User: I want to learn what makes an antibody Fv better against a bacterial anti-sigma factor antagonist. Numbers run sequentially along each chain.
Target: MALTVNIENKGKEAFITLAGQLDSAAAPSFRDAVDQVFAQPEKPEKLIIIMNDLEYMASAGLRCLVFAKQKAGATVPIVLSGVTEEVYETIEMTGFHHSVEIVENYASNA
Starting design: VH: QVQLVQSGAEVKKPGSSVKVSCKASGYTFTNARAHWVRQAPGQGLEWMGWIIPRSGKTQYNEKFKGRVTITADKSTSTAYMELSSLRSEDTAVYYCARFFEQTGYWGQGTTVTVSS VL: DIQMTQSPSSLSASVGDRVTITCKASQNIIFRLAWYQQKPGKAPKSLISSATNLDSGVPSRFSGSGSGTDFTLTISSLQPEDFATYFCQQSFTGLYTFGQGTKVEIK

Here is the predicted structure of the unmutated complex.
Amino acid sequence: MALTVNIENKGKEAFITLAGQLDSAAAPSFRDAVDQVFAQPEKPEKLIIIMNDLEYMASAGLRCLVFAKQKAGATVPIVLSGVTEEVYETIEMTGFHHSVEIVENYASNA
Amino acid sequence: QVQLVQSGAEVKKPGSSVKVSCKASGYTFTNARAHWVRQAPGQGLEWMGWIIPRSGKTQYNEKFKGRVTITADKSTSTAYMELSSLRSEDTAVYYCARFFEQTGYWGQGTTVTVSS
Amino acid sequence: DIQMTQSPSSLSASVGDRVTITCKASQNIIFRLAWYQQKPGKAPKSLISSATNLDSGVPSRFSGSGSGTDFTLTISSLQPEDFATYFCQQSFTGLYTFGQGTKVEIK
């Protein structure tokens, strides 16, 4: 399944929704979304990456997460929501899970 | 709090099959592999396989491939393990487990006794 | 398959002793190793994840060390409730392997 990337602002929080497969060919789409979030006139107070329907993430996708953390700096927390075990294992292998907050369901309604 | 609740003890004859259930709660069932591990009396832990509940993809220990079938019902958050062509050496406690997010959660175990 | 070899298979020790248990992997598993404690008639209980991370609620006398192929579980001052069998588990390749277990007896 090809990657789908969606950006949505909800108040001062920015949301990036990932669905499908984040392989090397799809990584630029995710990086562009990160660039768009941080190119806004003001930084969001928090970046939430919705990963419930993210089936797979290659190392290129992980590099995009690292890039997002670099852009966010110390002032913008990053939350990964709905991470599957396979994607979590990729993140954990590098220790990057210490750099973000990982939650079961950030928008835990319905 | 993660809970894994298994079906009750079973007594089986050689050559038959057993199917053990494991109902999960306290987490999103489709986000984590469900594992099956067994332990014969006085013996160590033996990994049997896992399933990814979202996709139905499985991986089995080669020792059991051909006799074990692991399934999941997403609507009931329940994993199943079926072991066929039972032998006396299959007498064991069977555990379901979740090894996601740096903590292993285990079901209470299901004793399966295979006797002629 | 990645083989996990624990040693010793059993040991006897006194309350207050320092106990070490080793686990060797047949290939590099980086930090993909967990330690479990199992008491008779009970399901295993998590002690340590990712080789060194003490799980929630586990007493600080337990510690894990090592990386690559050689791993150690240490109980710094053995207590009566530590009578149990201990298992290591690797998870590096999506295939899971347990060590044979180490039975710790208190005398």
How does the starting design sit?

Reply: Everything here, poses and outcomes alike, is computed; no assay has measured any of it. In the model, the heavy chain covers most of an acidic patch on the target. In CDR-H1, Thr28 hydrogen-bonds to the target's Glu104, Asn31 pairs backbone to backbone with Glu85, and Arg33 forms salt bridges with Glu85, Glu86 and Glu89. Arg54 in CDR-H2 hydrogen-bonds to the backbone of the target's Asn52. In CDR-H3, Phe100 lies against Thr84, Glu85 and Tyr88, while Glu101 sits near Glu104, a like charge. On the light chain, Arg32 forms salt bridges with the target's Glu89 and Glu92, and Ser50 hydrogen-bonds to Glu92. This design is the first baseline.

User: I only have budget for variants that improve binding. Does heavy threonine 28 to serine with heavy phenylalanine 100 to threonine qualify?

Reply: It doesn't; predicted binding drops sharply, and the baseline stays. Thr28 had bonded to the target's Glu104 through both backbone and side chain, and Phe100 had covered Thr84, Glu85 and Tyr88. The variant's pose is too uncertain to read new contacts. Losing the large aromatic ring at 100 probably hurts, but the edits came together, so neither can be blamed alone.

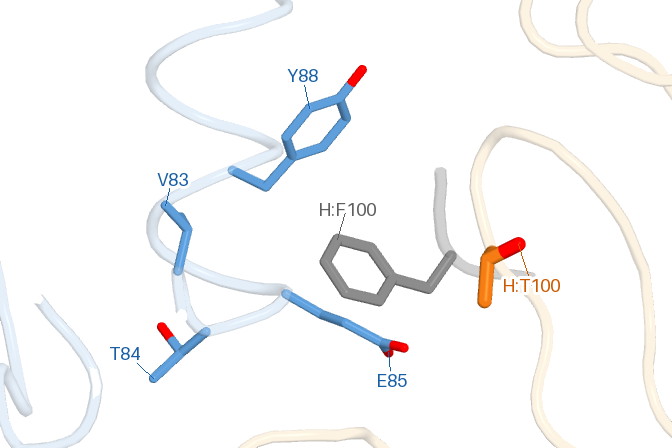
Heavy phenylalanine 100 (gray) to threonine (orange), beside the target's Val83, Thr84, Glu85 and Tyr88 (blue). Throughout, dashed lines are the polar contacts of just the one model drawn; the description keeps to bonds found in a majority of the models.

User: Does heavy isoleucine 52 to lysine, in CDR-H2, with heavy glutamate 101 to arginine, in CDR-H3, sacrifice binding strength?

Reply: No, predicted strength is about the same, so the baseline stays. Ile52 only grazed the target's Glu86; Lys52 forms a salt bridge with it. Arg101 replaces a like charge with a salt bridge to Glu104, and also reaches Tyr88 and Ile102. Elsewhere, though, heavy Arg33 loses its salt bridge with Glu86, light Arg32 loses Glu89, and Thr28 loses its backbone bond to Glu104. The new charge pairs may simply be offset by those losses.

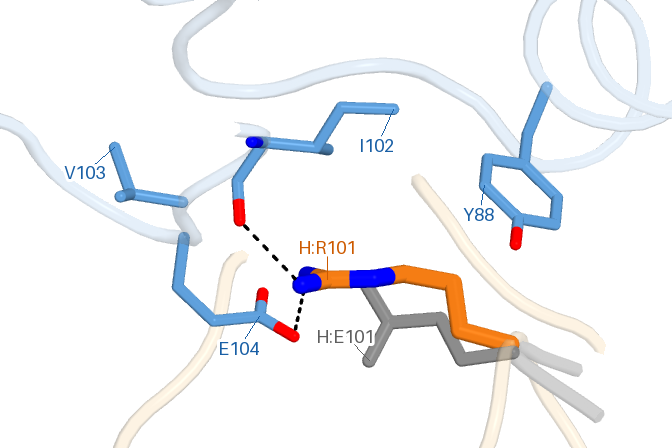
Heavy glutamate 101 to arginine, beside the target's Tyr88, Ile102, Val103 and Glu104.

User: Would heavy arginine 33 to threonine plus light serine 50 to isoleucine be a gain or a loss for binding to the target?

Reply: A loss, and a large one by prediction; the baseline stays. Arg33 had paired with the target's Glu85, Glu86 and Glu89, and light Ser50, in CDR-L2, had hydrogen-bonded to Glu92. No reliable pose shows what replaces them. Threonine carries no positive charge to answer those glutamates, which likely matters, though the isoleucine may contribute too.

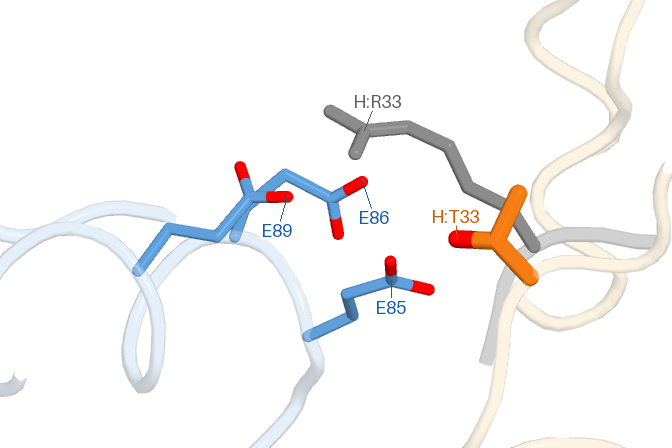
Heavy arginine 33 to threonine, laid onto the earlier design's pose, beside the target's Glu85, Glu86 and Glu89.

User: Would you expect heavy asparagine 31 to histidine with heavy isoleucine 52 to lysine to destabilise the binder–target complex?

Reply: No, the complex is likely stabilised: the variant is predicted to bind better and becomes the baseline. His31 keeps the backbone pairing with the target's Glu85, and its side chain adds a hydrogen bond to the backbone of Asn52 and contact with Asn52 and Thr84. Lys52 again pairs with Glu86, while Arg33 gives up that partner. Histidine's larger, still polar side chain plausibly helps, but the two edits are not separated.

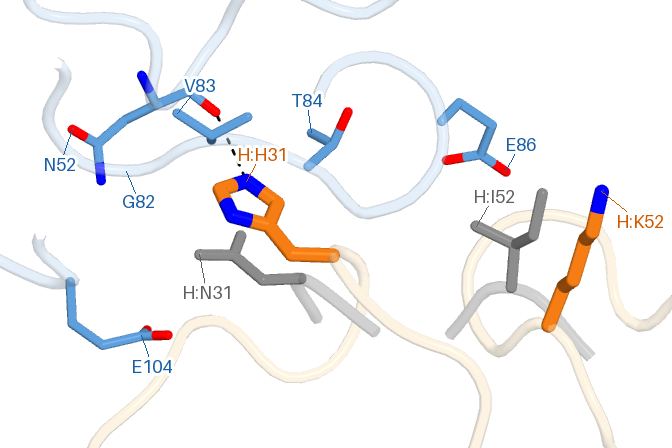
Heavy asparagine 31 to histidine and heavy isoleucine 52 to lysine, beside the target's Asn52, Gly82, Val83, Thr84, Glu86 and Glu104.

User: What is the net effect on binding when the baseline is altered by heavy arginine 54 to lysine and heavy arginine 98 to histidine?

Reply: A large net loss in predicted binding, so the baseline stays. By now Arg54, in CDR-H2, only grazes the target's Glu55, whereas Arg98, in CDR-H3, holds a salt bridge with Glu104. The variant has no dependable pose. Histidine is less reliably charged than arginine, so a weakened pairing with Glu104 is a reasonable suspicion, not an isolated cause.

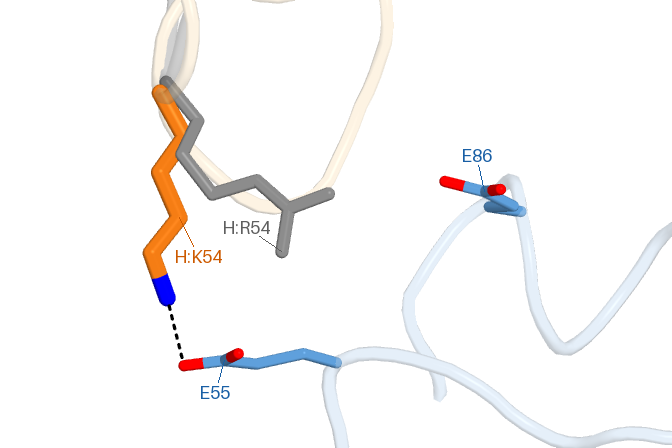
Heavy arginine 54 to lysine, beside the target's Glu55 and Glu86.

User: Good or bad for binding: heavy tyrosine 27 to phenylalanine with heavy phenylalanine 100 to tyrosine?

Reply: Bad; predicted binding falls far below the baseline, which stays. Tyr27, in CDR-H1, merely brushed the target's Glu104, while Phe100 rested on Thr84, Glu85 and Tyr88. Each edit adds or removes just one hydroxyl. With no trustworthy pose for the variant, the contacts don't explain so large a drop or say which edit causes it.

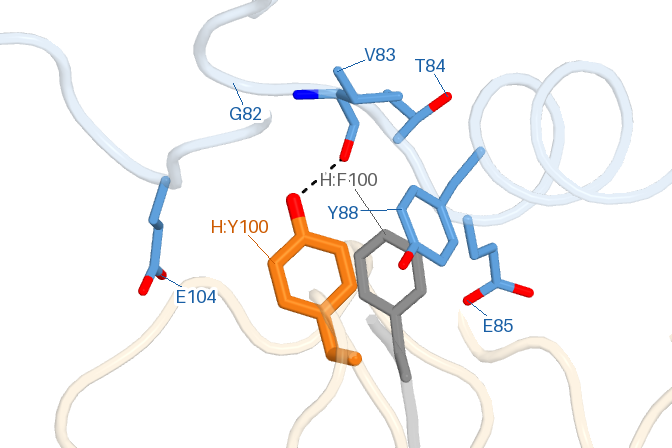
Heavy phenylalanine 100 to tyrosine, beside the target's Gly82, Val83, Thr84, Glu85, Tyr88 and Glu104.

User: With budget only for improvements, does heavy phenylalanine 100 to lysine plus light phenylalanine 31 to isoleucine qualify?

Reply: It doesn't; binding is predicted to go down, and the baseline stays. Lys100 gains a salt bridge with the target's Glu104 and a hydrogen bond to the backbone of Val83, but it no longer covers Tyr88, which heavy Glu101 now touches instead. In CDR-L1, light Phe31 had lain against Glu92; Ile31 has no lasting contact. The new charge pair apparently doesn't repay the loss of two aromatic rings.

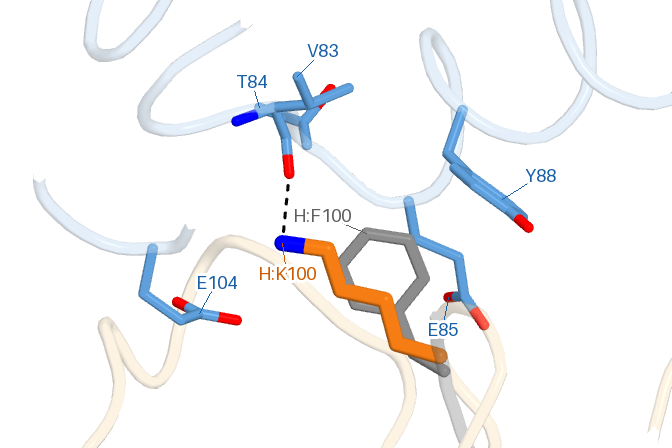
Heavy phenylalanine 100 to lysine, beside the target's Val83, Thr84, Glu85, Tyr88 and Glu104.

User: Does heavy glutamate 101 to leucine with light phenylalanine 92 to tyrosine, in CDR-L3, sacrifice binding strength?

Reply: No, predicted strength improves, and this variant becomes the baseline. Glu101 had sat near the target's Glu104, like charge facing like. Leu101 instead lies against Tyr88 and Glu104. Light residue 92 has no lasting target contact before or after. Removing the repulsion is a likely reason for the gain, though a contribution from Tyr92 can't be excluded.

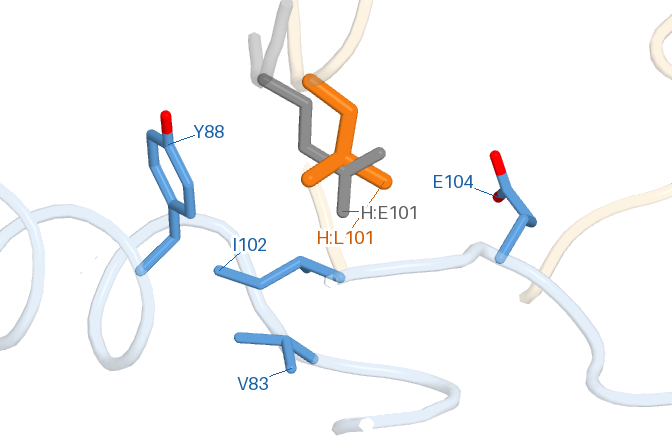
Heavy glutamate 101 to leucine, beside the target's Val83, Tyr88, Ile102 and Glu104.

User: Would heavy glycine 26 to aspartate with heavy leucine 101 to threonine be a gain or a loss?

Reply: A loss, predicted to be large; the baseline stays. Gly26, in CDR-H1, had only skimmed the target's Asn105, and Asp26 makes no firm contact. Thr101 gives up Leu101's hold on Tyr88 and Glu104. Heavy Ala32 now touches Glu85 and heavy Tyr105 hydrogen-bonds to Glu104, evidently without compensating. Threonine's smaller, more polar side chain may suit this spot poorly, but Asp26 shares the suspicion.

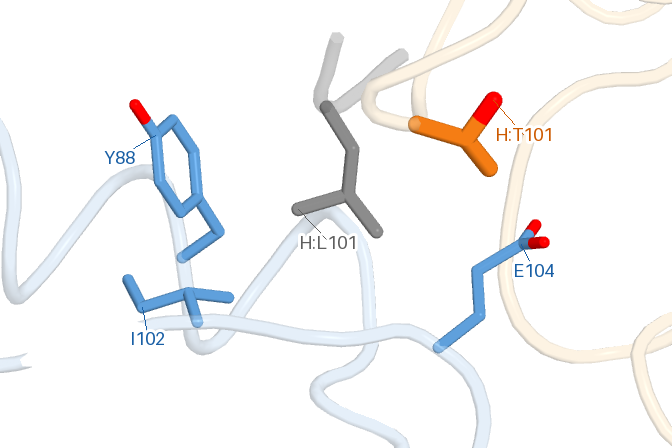
Heavy leucine 101 to threonine, beside the target's Tyr88, Ile102 and Glu104.

User: Would you expect heavy glycine 104 to alanine, light aspartate 55 to glutamine and light threonine 93 to serine, together, to destabilise the complex?

Reply: No, the complex is likely stabilised; predicted binding improves and the variant becomes the baseline. These residues sit in CDR-H3, CDR-L2 and CDR-L3, and none has a lasting target contact before or after. The contacts therefore don't explain the gain, and nothing shows which edit matters.

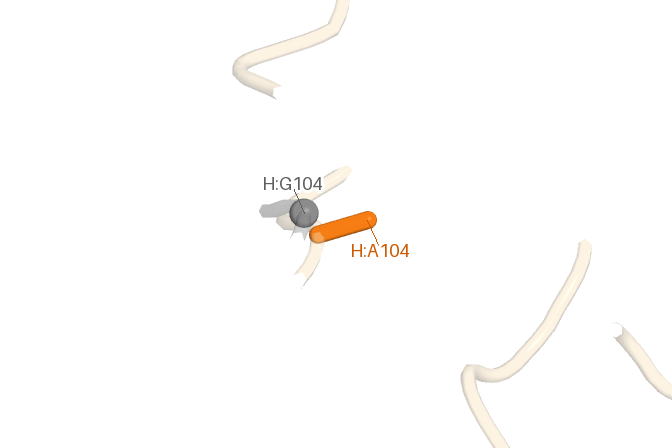
Heavy glycine 104 to alanine, with no target residue close enough to be drawn.

User: What is the net effect of altering the baseline by heavy histidine 31 to asparagine, heavy arginine 33 to asparagine and heavy arginine 98 to histidine?

Reply: A large net loss in predicted binding; the baseline stays. His31 had bonded to the backbone of the target's Asn52, Arg33 had paired with Glu85 and Glu89, and Arg98 with Glu104. The variant's pose is too unsure to show replacements. Two arginines facing glutamates disappear at once, a likely source of harm, though the shares can't be divided.

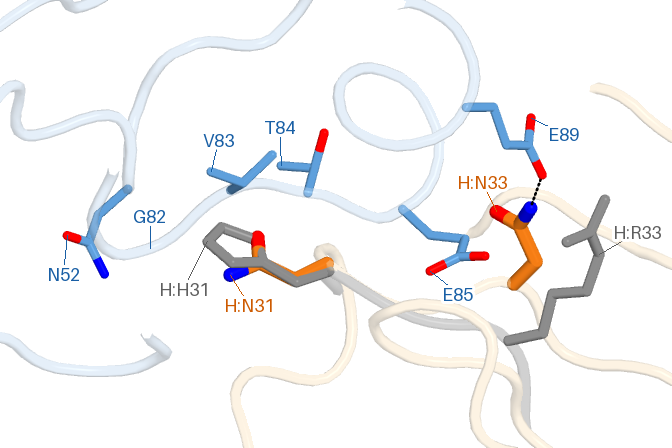
Heavy histidine 31 to asparagine and heavy arginine 33 to asparagine, beside the target's Asn52, Gly82, Val83, Thr84, Glu85 and Glu89.

User: Good or bad for binding: heavy lysine 52 to phenylalanine with heavy arginine 54 to lysine?

Reply: Good; predicted binding improves, and this variant becomes the baseline. Phe52 trades Lys52's salt bridge with the target's Glu86 for broad contact with the same residue. Lys54, like Arg54 before it, only skims the target, near Asn52, Leu54, Glu55 and Thr84. The aromatic ring's larger surface may be what helps, but the edits arrive as a pair.

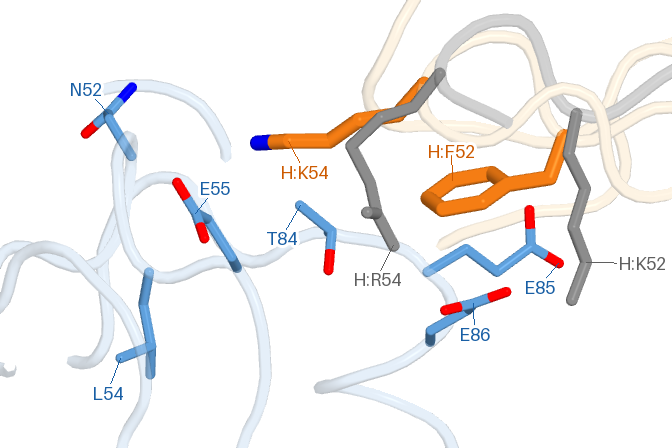
Heavy lysine 52 to phenylalanine and heavy arginine 54 to lysine, beside the target's Asn52, Leu54, Glu55, Thr84, Glu85 and Glu86.

User: Does heavy tyrosine 27 to isoleucine, heavy arginine 33 to tryptophan and heavy leucine 101 to tyrosine qualify as an improvement worth paying for?

Reply: It doesn't; binding is predicted to fall a long way, and the baseline stays. Tyr27 only brushed the target's Glu104, but Arg33 held Glu85 and Glu89, and Leu101 covered Tyr88 and Glu104. No pose is sound enough to show the new contacts. Tryptophan is bulky but uncharged, so it can't replace arginine's salt bridges; that is one probable cause among three edits.

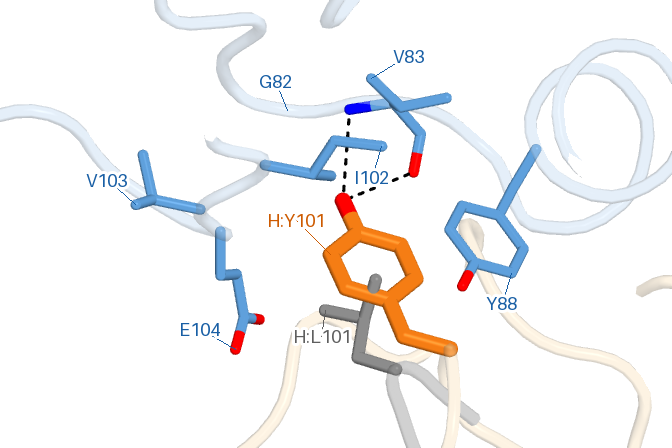
Heavy leucine 101 to tyrosine, beside the target's Gly82, Val83, Tyr88, Ile102, Val103 and Glu104.

User: Does heavy phenylalanine 100 to leucine with light phenylalanine 31 to lysine sacrifice binding strength?

Reply: Yes, much of it is predicted to be lost, so the baseline stays. Leu100 keeps the target's Glu85 but loses Thr84 and Tyr88. Light Phe31 had rested on Glu92 and His97; Lys31 holds neither. His31 also loses a bond to the backbone of Gly82. Heavy Arg33 gains a salt bridge with Glu86 and light Arg32 one with Glu89, yet these don't seem to make up for two missing aromatic rings.

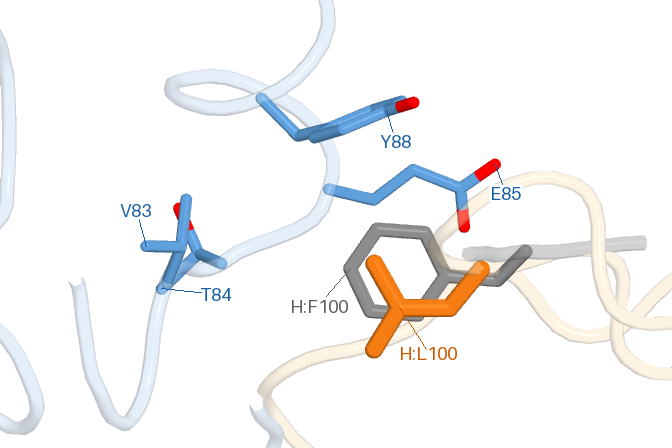
Heavy phenylalanine 100 to leucine, beside the target's Val83, Thr84, Glu85 and Tyr88.

User: Would heavy phenylalanine 52 to isoleucine with heavy alanine 104 to glycine be a gain or a loss?

Reply: A loss; binding is predicted to be worse, and the baseline stays. Ile52 only grazes the target's Glu86, which Phe52 had covered, and His31 loses its bond to the backbone of Gly82. Residue 104 touches nothing on the target in either form. Isoleucine's smaller surface is a plausible reason, with some doubt left by the glycine.

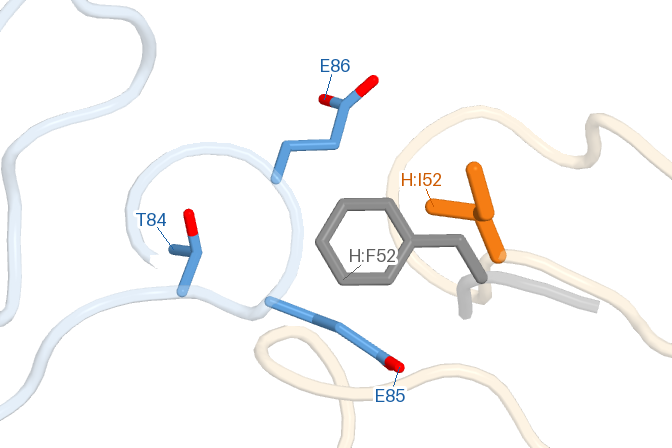
Heavy phenylalanine 52 to isoleucine, beside the target's Thr84, Glu85 and Glu86.

User: Would you expect heavy histidine 31 to phenylalanine with light phenylalanine 31 to arginine to destabilise the complex?

Reply: Yes, the complex is likely destabilised, and severely; the baseline stays. Heavy Phe31 still touches the target's Asn52, Gly82 and Thr84 and keeps the backbone pairing with Glu85, but loses histidine's side-chain hydrogen bonds to the backbones of Asn52 and Gly82. Light Arg31 loses Glu92 and His97. Heavy Arg33 swaps Glu85 for Glu86 as a salt-bridge partner, and Arg98 loses Glu104. Phenylalanine's lack of polarity at heavy 31 may contribute, but the edits aren't separated.

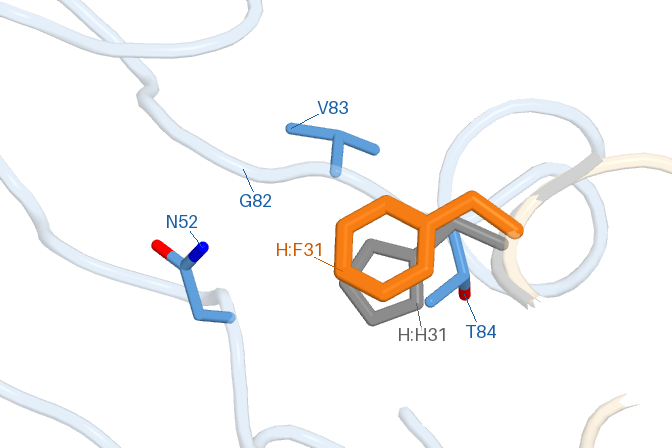
Heavy histidine 31 to phenylalanine, beside the target's Asn52, Gly82, Val83 and Thr84.

User: Which design ends up best, and what does this target want from a binder?

Reply: The best is the baseline set by heavy Phe52 and Lys54, predicted to bind far better than the starting design. It also carries heavy His31, Leu101 and Ala104, and light Gln55, Tyr92 and Ser93.
Final design: VH: QVQLVQSGAEVKKPGSSVKVSCKASGYTFTHARAHWVRQAPGQGLEWMGWIFPKSGKTQYNEKFKGRVTITADKSTSTAYMELSSLRSEDTAVYYCARFFLQTAYWGQGTTVTVSS VL: DIQMTQSPSSLSASVGDRVTITCKASQNIIFRLAWYQQKPGKAPKSLISSATNLQSGVPSRFSGSGSGTDFTLTISSLQPEDFATYFCQQSYSGLYTFGQGTKVEIK

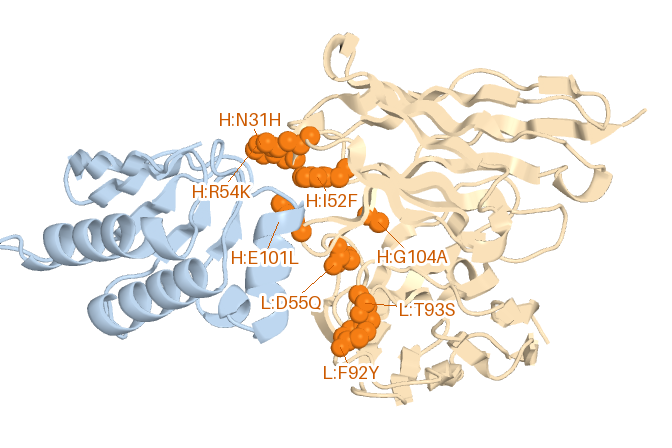
The whole final complex, target in pale blue and binder in pale orange, with side chains that differ from the start as orange spheres.

The predictions favor positive charge where the target is acidic, with aromatic and greasy side chains between. Keep arginine at heavy 33, facing Glu85 and Glu89, and at heavy 98, facing Glu104; every variant replacing either falls far, though always alongside other edits. Keep phenylalanine at heavy 100, against Thr84, Glu85 and Tyr88: threonine, tyrosine, lysine and leucine all come with losses. Light Phe31, against Glu92 and His97, looks similar, since isoleucine, lysine and arginine there all accompany losses.

At heavy 31, histidine is favored for being polar and able to reach the backbones of Asn52 and Gly82. At heavy 52, a broad aromatic over Glu86 looks better than lysine or isoleucine. At heavy 101, leucine is favored; avoid glutamate beside Glu104, and be wary of threonine and tyrosine. Arginine there comes out level with glutamate, so adding charge is no guaranteed gain. Most edits were tested in company, so these are leanings worth testing singly, not settled rules.